A glutamate on a loop near the N-terminus was the landmark of this site, with several nanobody residues gathered around it. The target was a RidA family protein from Actinomycetes, and the binder a 124-residue nanobody. All structures and effects on binding here were computed, and none was tested experimentally.

Target sequence: MPEYIISEDLPEPAGPYSHVVRAGSMVWTAGFGPADPATGEIPDGIEAQTEATIDNVERALRAVSLGLGDVVKVTAHLQHLHEHFAPFNEVYARRFTGSRPVRTTVGSDLMNILVELDVVAAAPK

Starting nanobody: QVQLQESGGGLVQAGGSLRLSCAASGRTDSIGTMGWFRQAPGKEREFVAAIGWRRGRTYDADSVKGRFAISRDNAKNTVYLQMNSLKPEDTAVYYCAANRSTGFRLSVDGYDYWGQGTQVTVSS

Co-folded model of the target and the binder:
């Protein structure tokens, strides 16, 4: 049976979903934006928002004792795809080091944020 | 290595209140999260509420949010479930559960230790 997990380090989900689902060795996260988990504040600009978003993905992965190095797929949603792809990608490259997960990067209409990510990870055998 | 004992169940009229207790003993220093599940006749055991041991954060299932409150007494290694505004649909055996991990596991497979259960019956 899959494990459905709510992280203690993140705000309650804003709807009827889990932060993390684990099925066997595979892990899926919800989509996370850049809001600070304690204050709800959203930093200015795509670079700061990308950092904060990746921090929240990291917090979600900690609920299953995984980190960014365990990620195998990233789905990235950008409010302003053409304008923000390059600066987003610069921050991303600094955070996702080592093995390169597969990635989809698309433009999307986001709720008052510039970037949202979800990931799939694989636990080590 | 962790034993859990529930108490406080019983018969109550709709609209009433009960407080369940779960005392943990044994190697309680290894507990990451404790919570409550319930099982109505003919149904699967379902998540009710959980509390994190380190920060005291709580998470409630939608079906009980605003009516039930989970809490703990660190000194007694005891978790409580305050159940208010009880409905006949809340009738079930209530089980205390614990695991060694952080985070709120919403399914039975996420918990390592279980109590024997306490019956709660809510009459109309």
């Amino acid at each position: 049976m899959p494990e459905y997990i709510i992280s203690e380090d993140l705000p309650e989900p804003a709807g009827p979903y889990s932060h993390v689902v684990r099925a066997g060795s595979m892990v899926w996260t919800a989509g996370f934006g850049p809001a600070d988990p304690a204050t709800g504040e959203i930093p200015d600009g795509i670079e700061a928002q990308t950092e904060a978003t990746i921090d929240n993905v990291e917090r979600a992965l900690r609920a299953v004792s995984l980190g960014l190095g365990d990620v195998v797929k990233v789905t990235a949603h950008l409010q302003h795809l053409h304008e923000h792809f390059a600066p987003f990608n610069e921050v991303y490259a600094r955070r996702f080091t080592g093995s390169r997960p597969v990635r989809t990067t698309v433009g999307s209409d986001l709720m008052n944020i510039l970037v949202e990510l979800d990931v799939v990870a694989a636990a080590p055998k | 290595q962790v034993q859990l004992q529930e108490s406080g169940g019983g018969l109550v009229q709709a609209g009433g209140s009960l407080r369940l207790s779960c005392a943990a003993s044994g190697r309680t220093d290894s507990i990451g999260t404790m919570g409550w599940f319930r099982q109505a006749p003919g149904k699967e055991r379902e998540f009710v509420a959980a509390i994190g041991w380190r920060r005291g954060r709580t998470y409630d299932a939608d079906s009980v949010k605003g009516r039930f409150a989970i809490s703990r007494d660190n000194a007694k290694n005891t978790v409580y479930l305050q159940m208010n505004s009880l409905k006949p649909e809340d009738t079930a055996v209530y089980y205390c559960a614990a695991n060694r991990s952080t985070g709120f596991r919403l399914s039975v497979d996420g918990y390592d230790y279980w109590g024997q259960g306490t019956q709660v019956t809510v009459s109309s």

We numbered each chain sequentially, without an antibody scheme. That glutamate was target E8. In the starting model, the binder's CDR3 ran along the target strand containing Y4 and I6, while CDR2 met the following loop. Each design changed the nanobody that was best so far, which we called the parent.

## Design 1

We began in CDR3 with R105→V. The arginine had packed on target I5 and hydrogen-bonded to the backbone of target A63. Predicted binding worsened sharply, and no reliable pose emerged. Valine could not reach as far or donate that bond, which perhaps mattered in this parent.

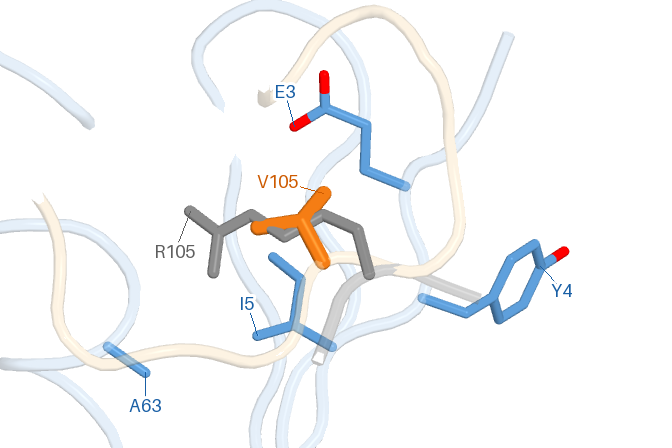
R105→V near target E3, Y4, I5 and A63, with the old side chain gray, the new one orange and target residues blue. Here and below, any dashes link polar atoms that lie close in one sampled model; a bond that most other predictions lack is treated as absent in the text.

## Design 2

T33→K replaced a CDR1 threonine that only grazed target E8. With it in place, the binder was predicted to fall far below the parent, with no dependable pose. A positive charge near glutamate sounded attractive, but the long lysine may have lacked room.

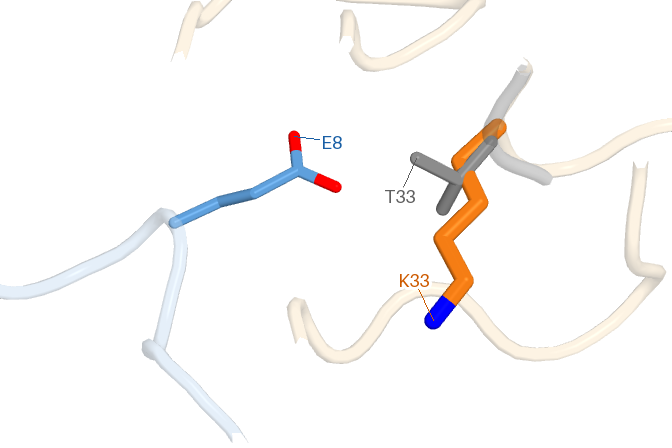
T33→K near target E8, with the variant laid onto the parent's pose.

## Design 3

T102→K put lysine in CDR3, where threonine had brushed target E8 and A63. This variant performed on par with the parent in the model and was set aside. Lysine made the same faint contacts, suggesting that its charge found no partner.

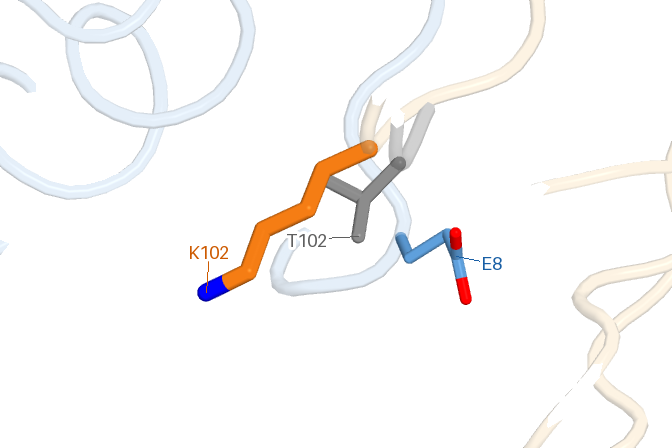
T102→K beside target E8.

## Design 4

Next came G52→L + L106→I + S107→A. G52, in CDR2, had scarcely touched target E8. L106 had paired backbones with target Y4 and packed on Y4 and I6, while S107 bonded to the backbone of P2. The prediction was a large loss of affinity, without a credible pose. Crowding at 52 or the missing serine hydroxyl could have contributed, but the changes were not separated.

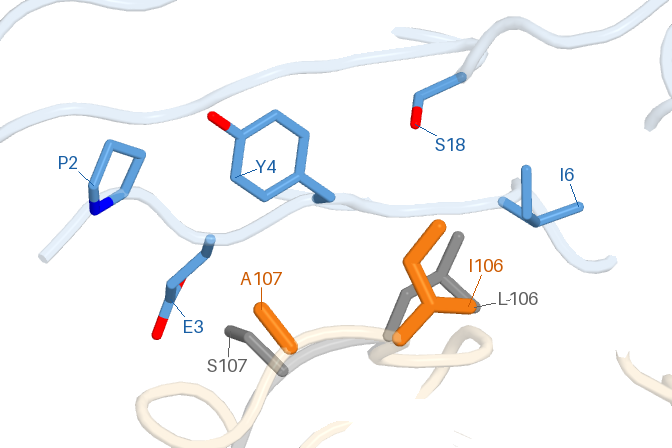
L106→I + S107→A near target P2, Y4 and I6.

## Design 5

F104→Y added a hydroxyl to a CDR3 residue that paired backbones with target I6 and packed on I6 and E8. The nanobody became a much weaker predicted binder and could not be placed with confidence. Perhaps this spot tolerated neither extra length nor polarity.

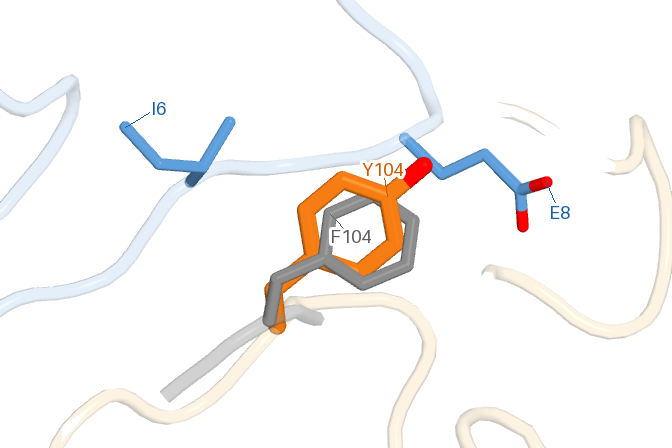
F104→Y beside target I6 and E8.

## Design 6

We then tried R55→L + Y59→W + G103→S. In CDR2, R55 had formed a salt bridge with target D9, and Y59 had packed on I6 and E12. The backbone of G103 had bonded to target E8. Computed binding deteriorated greatly, leaving no trustworthy pose. Leucine could not keep the salt bridge, though either enlarged neighbor might also have been responsible.

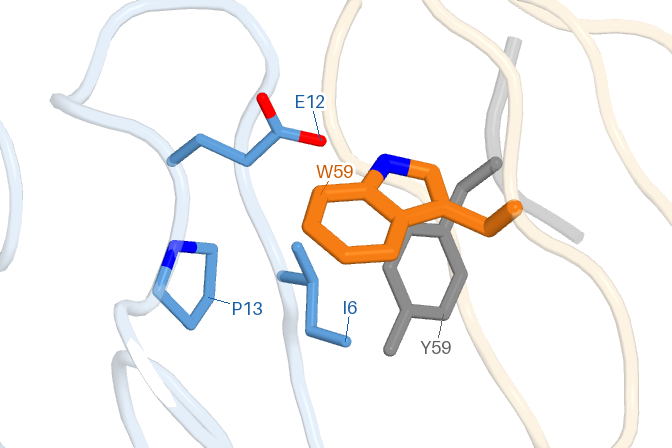
Y59→W near target I6, E12 and P13.

## Design 7

F104→E + L106→A + S107→L altered the residues lying along target I6, Y4 and P2, respectively. The binder was expected to underperform the parent by a wide margin, and its placement was uncertain. Possible reasons included an acid beside target E8, reduced hydrophobic packing and the loss of serine's hydrogen bond.

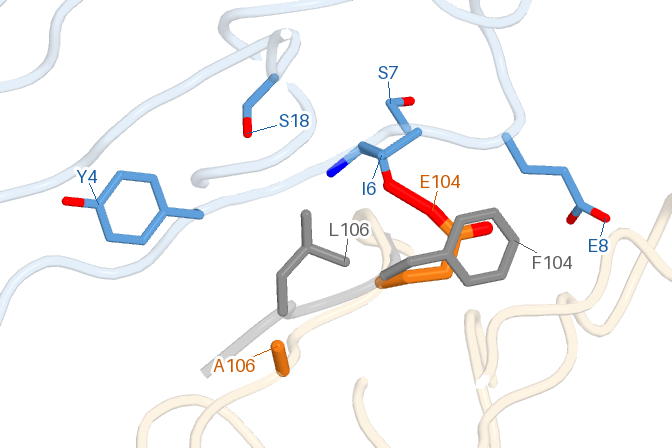
F104→E + L106→A near target Y4, I6 and E8.

## Design 8

G110→Y enlarged a CDR3 glycine that just skimmed target E3. This variant fared far worse than the parent in the prediction, yielding no convincing complex. That faint contact explained little; the loop may have needed glycine's small size or flexibility.

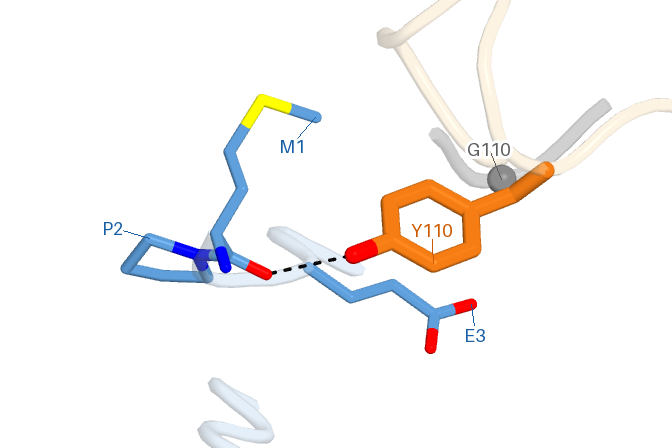
G110→Y near target M1, P2 and E3.

## Design 9

F104→P returned to the residue paired with target I6 and resting against E8. Predicted affinity dropped steeply, and no pose was secure. Proline has no amide hydrogen and constrains the backbone, so it plausibly disrupted the strand pairing.

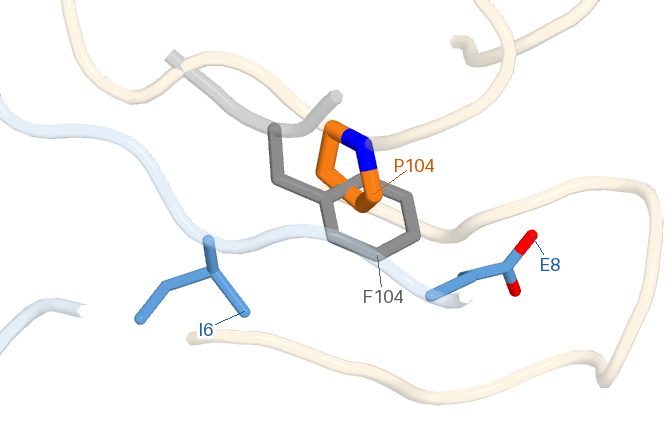
F104→P beside target I6 and E8.

## Design 10

L106→T replaced the leucine that paired with target Y4 and packed on Y4 and I6. The nanobody became a tighter predicted binder, and this was our new parent.

The pose shifted, and the backbone of T106 now bonded to target E3. Binder R55 gained packing and a backbone bond with E8, and binder S101 bonded to the backbone of A63. Binder Y59 and K65 lost touch with target E12, and G103 lost its bond to E8. The small, polar threonine probably helped by letting the interface resettle.

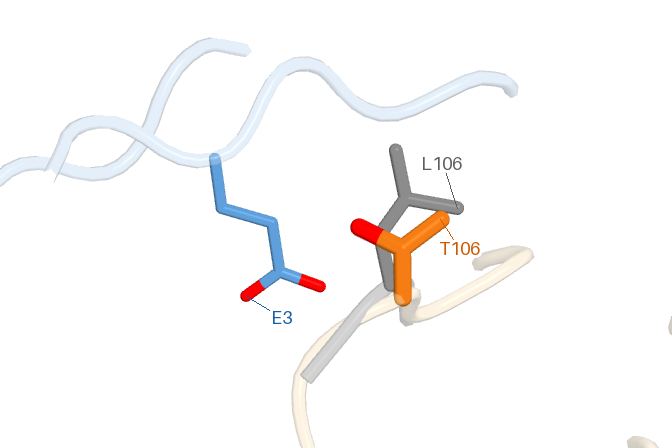
L106→T near target E3, with the old binder laid onto the new pose.

## Design 11

On that parent we made R54→T + R57→P + S101→A. In CDR2, the backbone of R54 had bonded to target E8, while R57 packed on E8 and bonded to the backbones of E8 and L10. S101 had packed on and bonded to target A63. Modelled binding worsened severely, with no reliable placement. Proline may have distorted CDR2, but alanine also removed a bonding hydroxyl, so the cause stayed open.

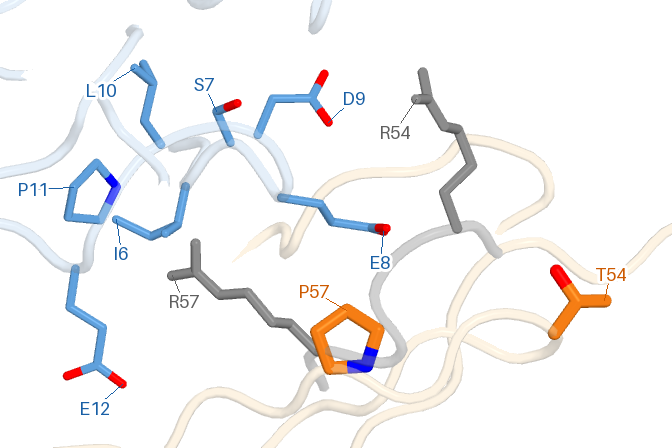
R57→P + R54→T along the target loop around E8, D9 and L10.

## Design 12

R57→V + F104→I + R105→V came next. R57 had held target E8 and L10, and F104 had lain on I6 and E8. R105 had packed on target E3, I5 and V64 and formed a salt bridge with E3, close to the positive R22. The binder was predicted to outbind the parent, and took its place.

The pose shifted again. V57 packed on E8 and bonded to it through its backbone, I104 kept the phenylalanine's contacts, and V105 only brushed Y4 and I5. Binder Y59 and K65 regained target E12, and T106 paired with Y4, while S101 and T102 lost contacts with A63, E8 and D9.

Branched hydrophobic residues suit strands, and relieving repulsion from target R22 may have helped, but no change could be credited alone. Notice that R105→V, so costly by itself in the starting design, was accommodated in this company.

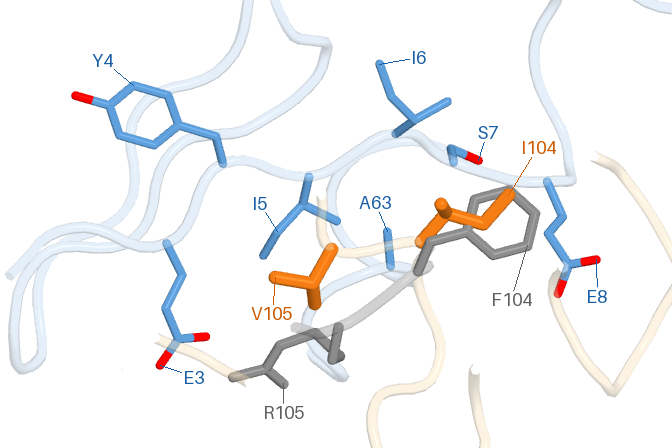
F104→I + R105→V along target E3 through E8, with A63 also drawn.

## Design 13

We followed with T33→A + R55→K + S107→N. T33 had no steady contact. R55 had packed on and bonded to target E8 and made a salt bridge with D9, while S107 packed on Y4 and bonded to its backbone. The variant performed better in the model and became the parent.

A33 stayed clear of the target, and K55 preserved the arginine's contacts. N107 bonded to the backbones of both P2 and Y4, and binder V105 gained packing on E3 and Y4. Binder T102 and G103 lost bonds around target R62 and A63. Asparagine's amide was a plausible contributor, though never tested alone.

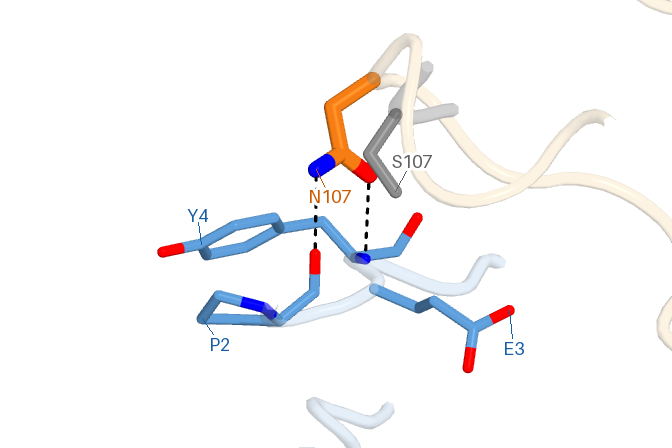
S107→N beside target P2, E3 and Y4.

## Design 14

K55→N + V105→Y + D109→W changed the residues touching target E8 and D9, E3 and Y4, and M1, respectively. We saw a large predicted loss of affinity. N55 kept its E8 contacts but traded the D9 salt bridge for a hydrogen bond. Y105 packed on E3 and I5, W109 stayed on M1, and the bonds to target R62 and A63 returned. Lost charge pairing or added bulk might have outweighed those bonds.

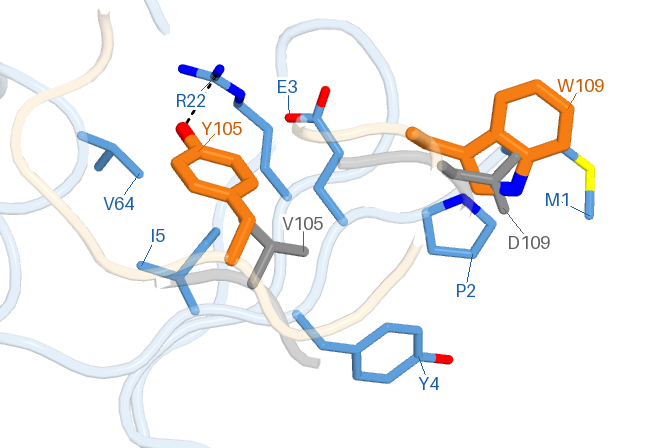
V105→Y + D109→W near target M1, E3, Y4 and I5.

## Design 15

D109→G removed a CDR3 side chain that packed on target M1. The nanobody was predicted to bind neither more tightly nor more weakly, so the parent stayed. Glycine only grazed M1 and E3, but binder V108 now packed on M1, possibly compensating.

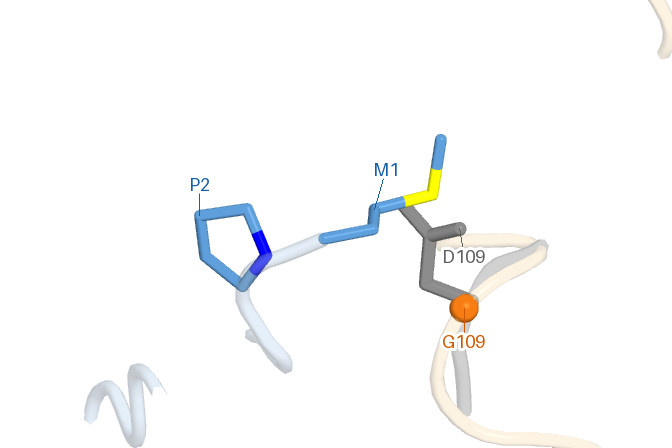
D109→G near target M1 and P2.

## What the target favored

The best was design 13, carrying T33→A + R55→K + R57→V + F104→I + R105→V + L106→T + S107→N. It was predicted to bind far better than the start, with a confidently modelled interface.

Final nanobody: QVQLQESGGGLVQAGGSLRLSCAASGRTDSIGAMGWFRQAPGKEREFVAAIGWRKGVTYDADSVKGRFAISRDNAKNTVYLQMNSLKPEDTAVYYCAANRSTGIVTNVDGYDYWGQGTQVTVSS

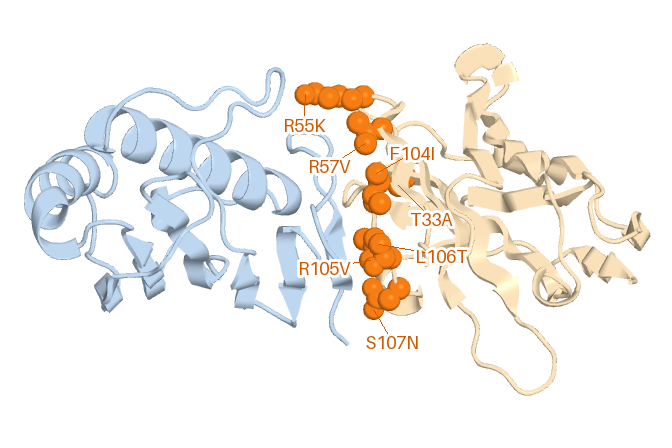
The whole final complex, with the target pale blue, the binder pale orange and side chains that differ from the start as orange spheres.

The predictions favored a CDR3 that paired backbones with the target strand, at binder 104 with I6 and binder 106 with Y4. They preferred a hydrophobic residue at 104 and threonine over leucine at 106. Valine suited 105 in the later pose, and a hydrogen-bonding side chain at 107 reached target P2 and Y4.

In CDR2, the favored arrangement surrounded target E8 with backbone bonds from binder 54 through 57, while positive residues at 54 and 55 faced D9. Binder Y59 packed on I6 and E12, and framework K65 paired with E12. Positions 102 and 109 showed some latitude.

The models argued against tyrosine or proline at 104, lysine at 33 and tyrosine at 110. Less certainly, since those changes came in groups, they also discouraged proline at 57 and removing the positive charge at 55.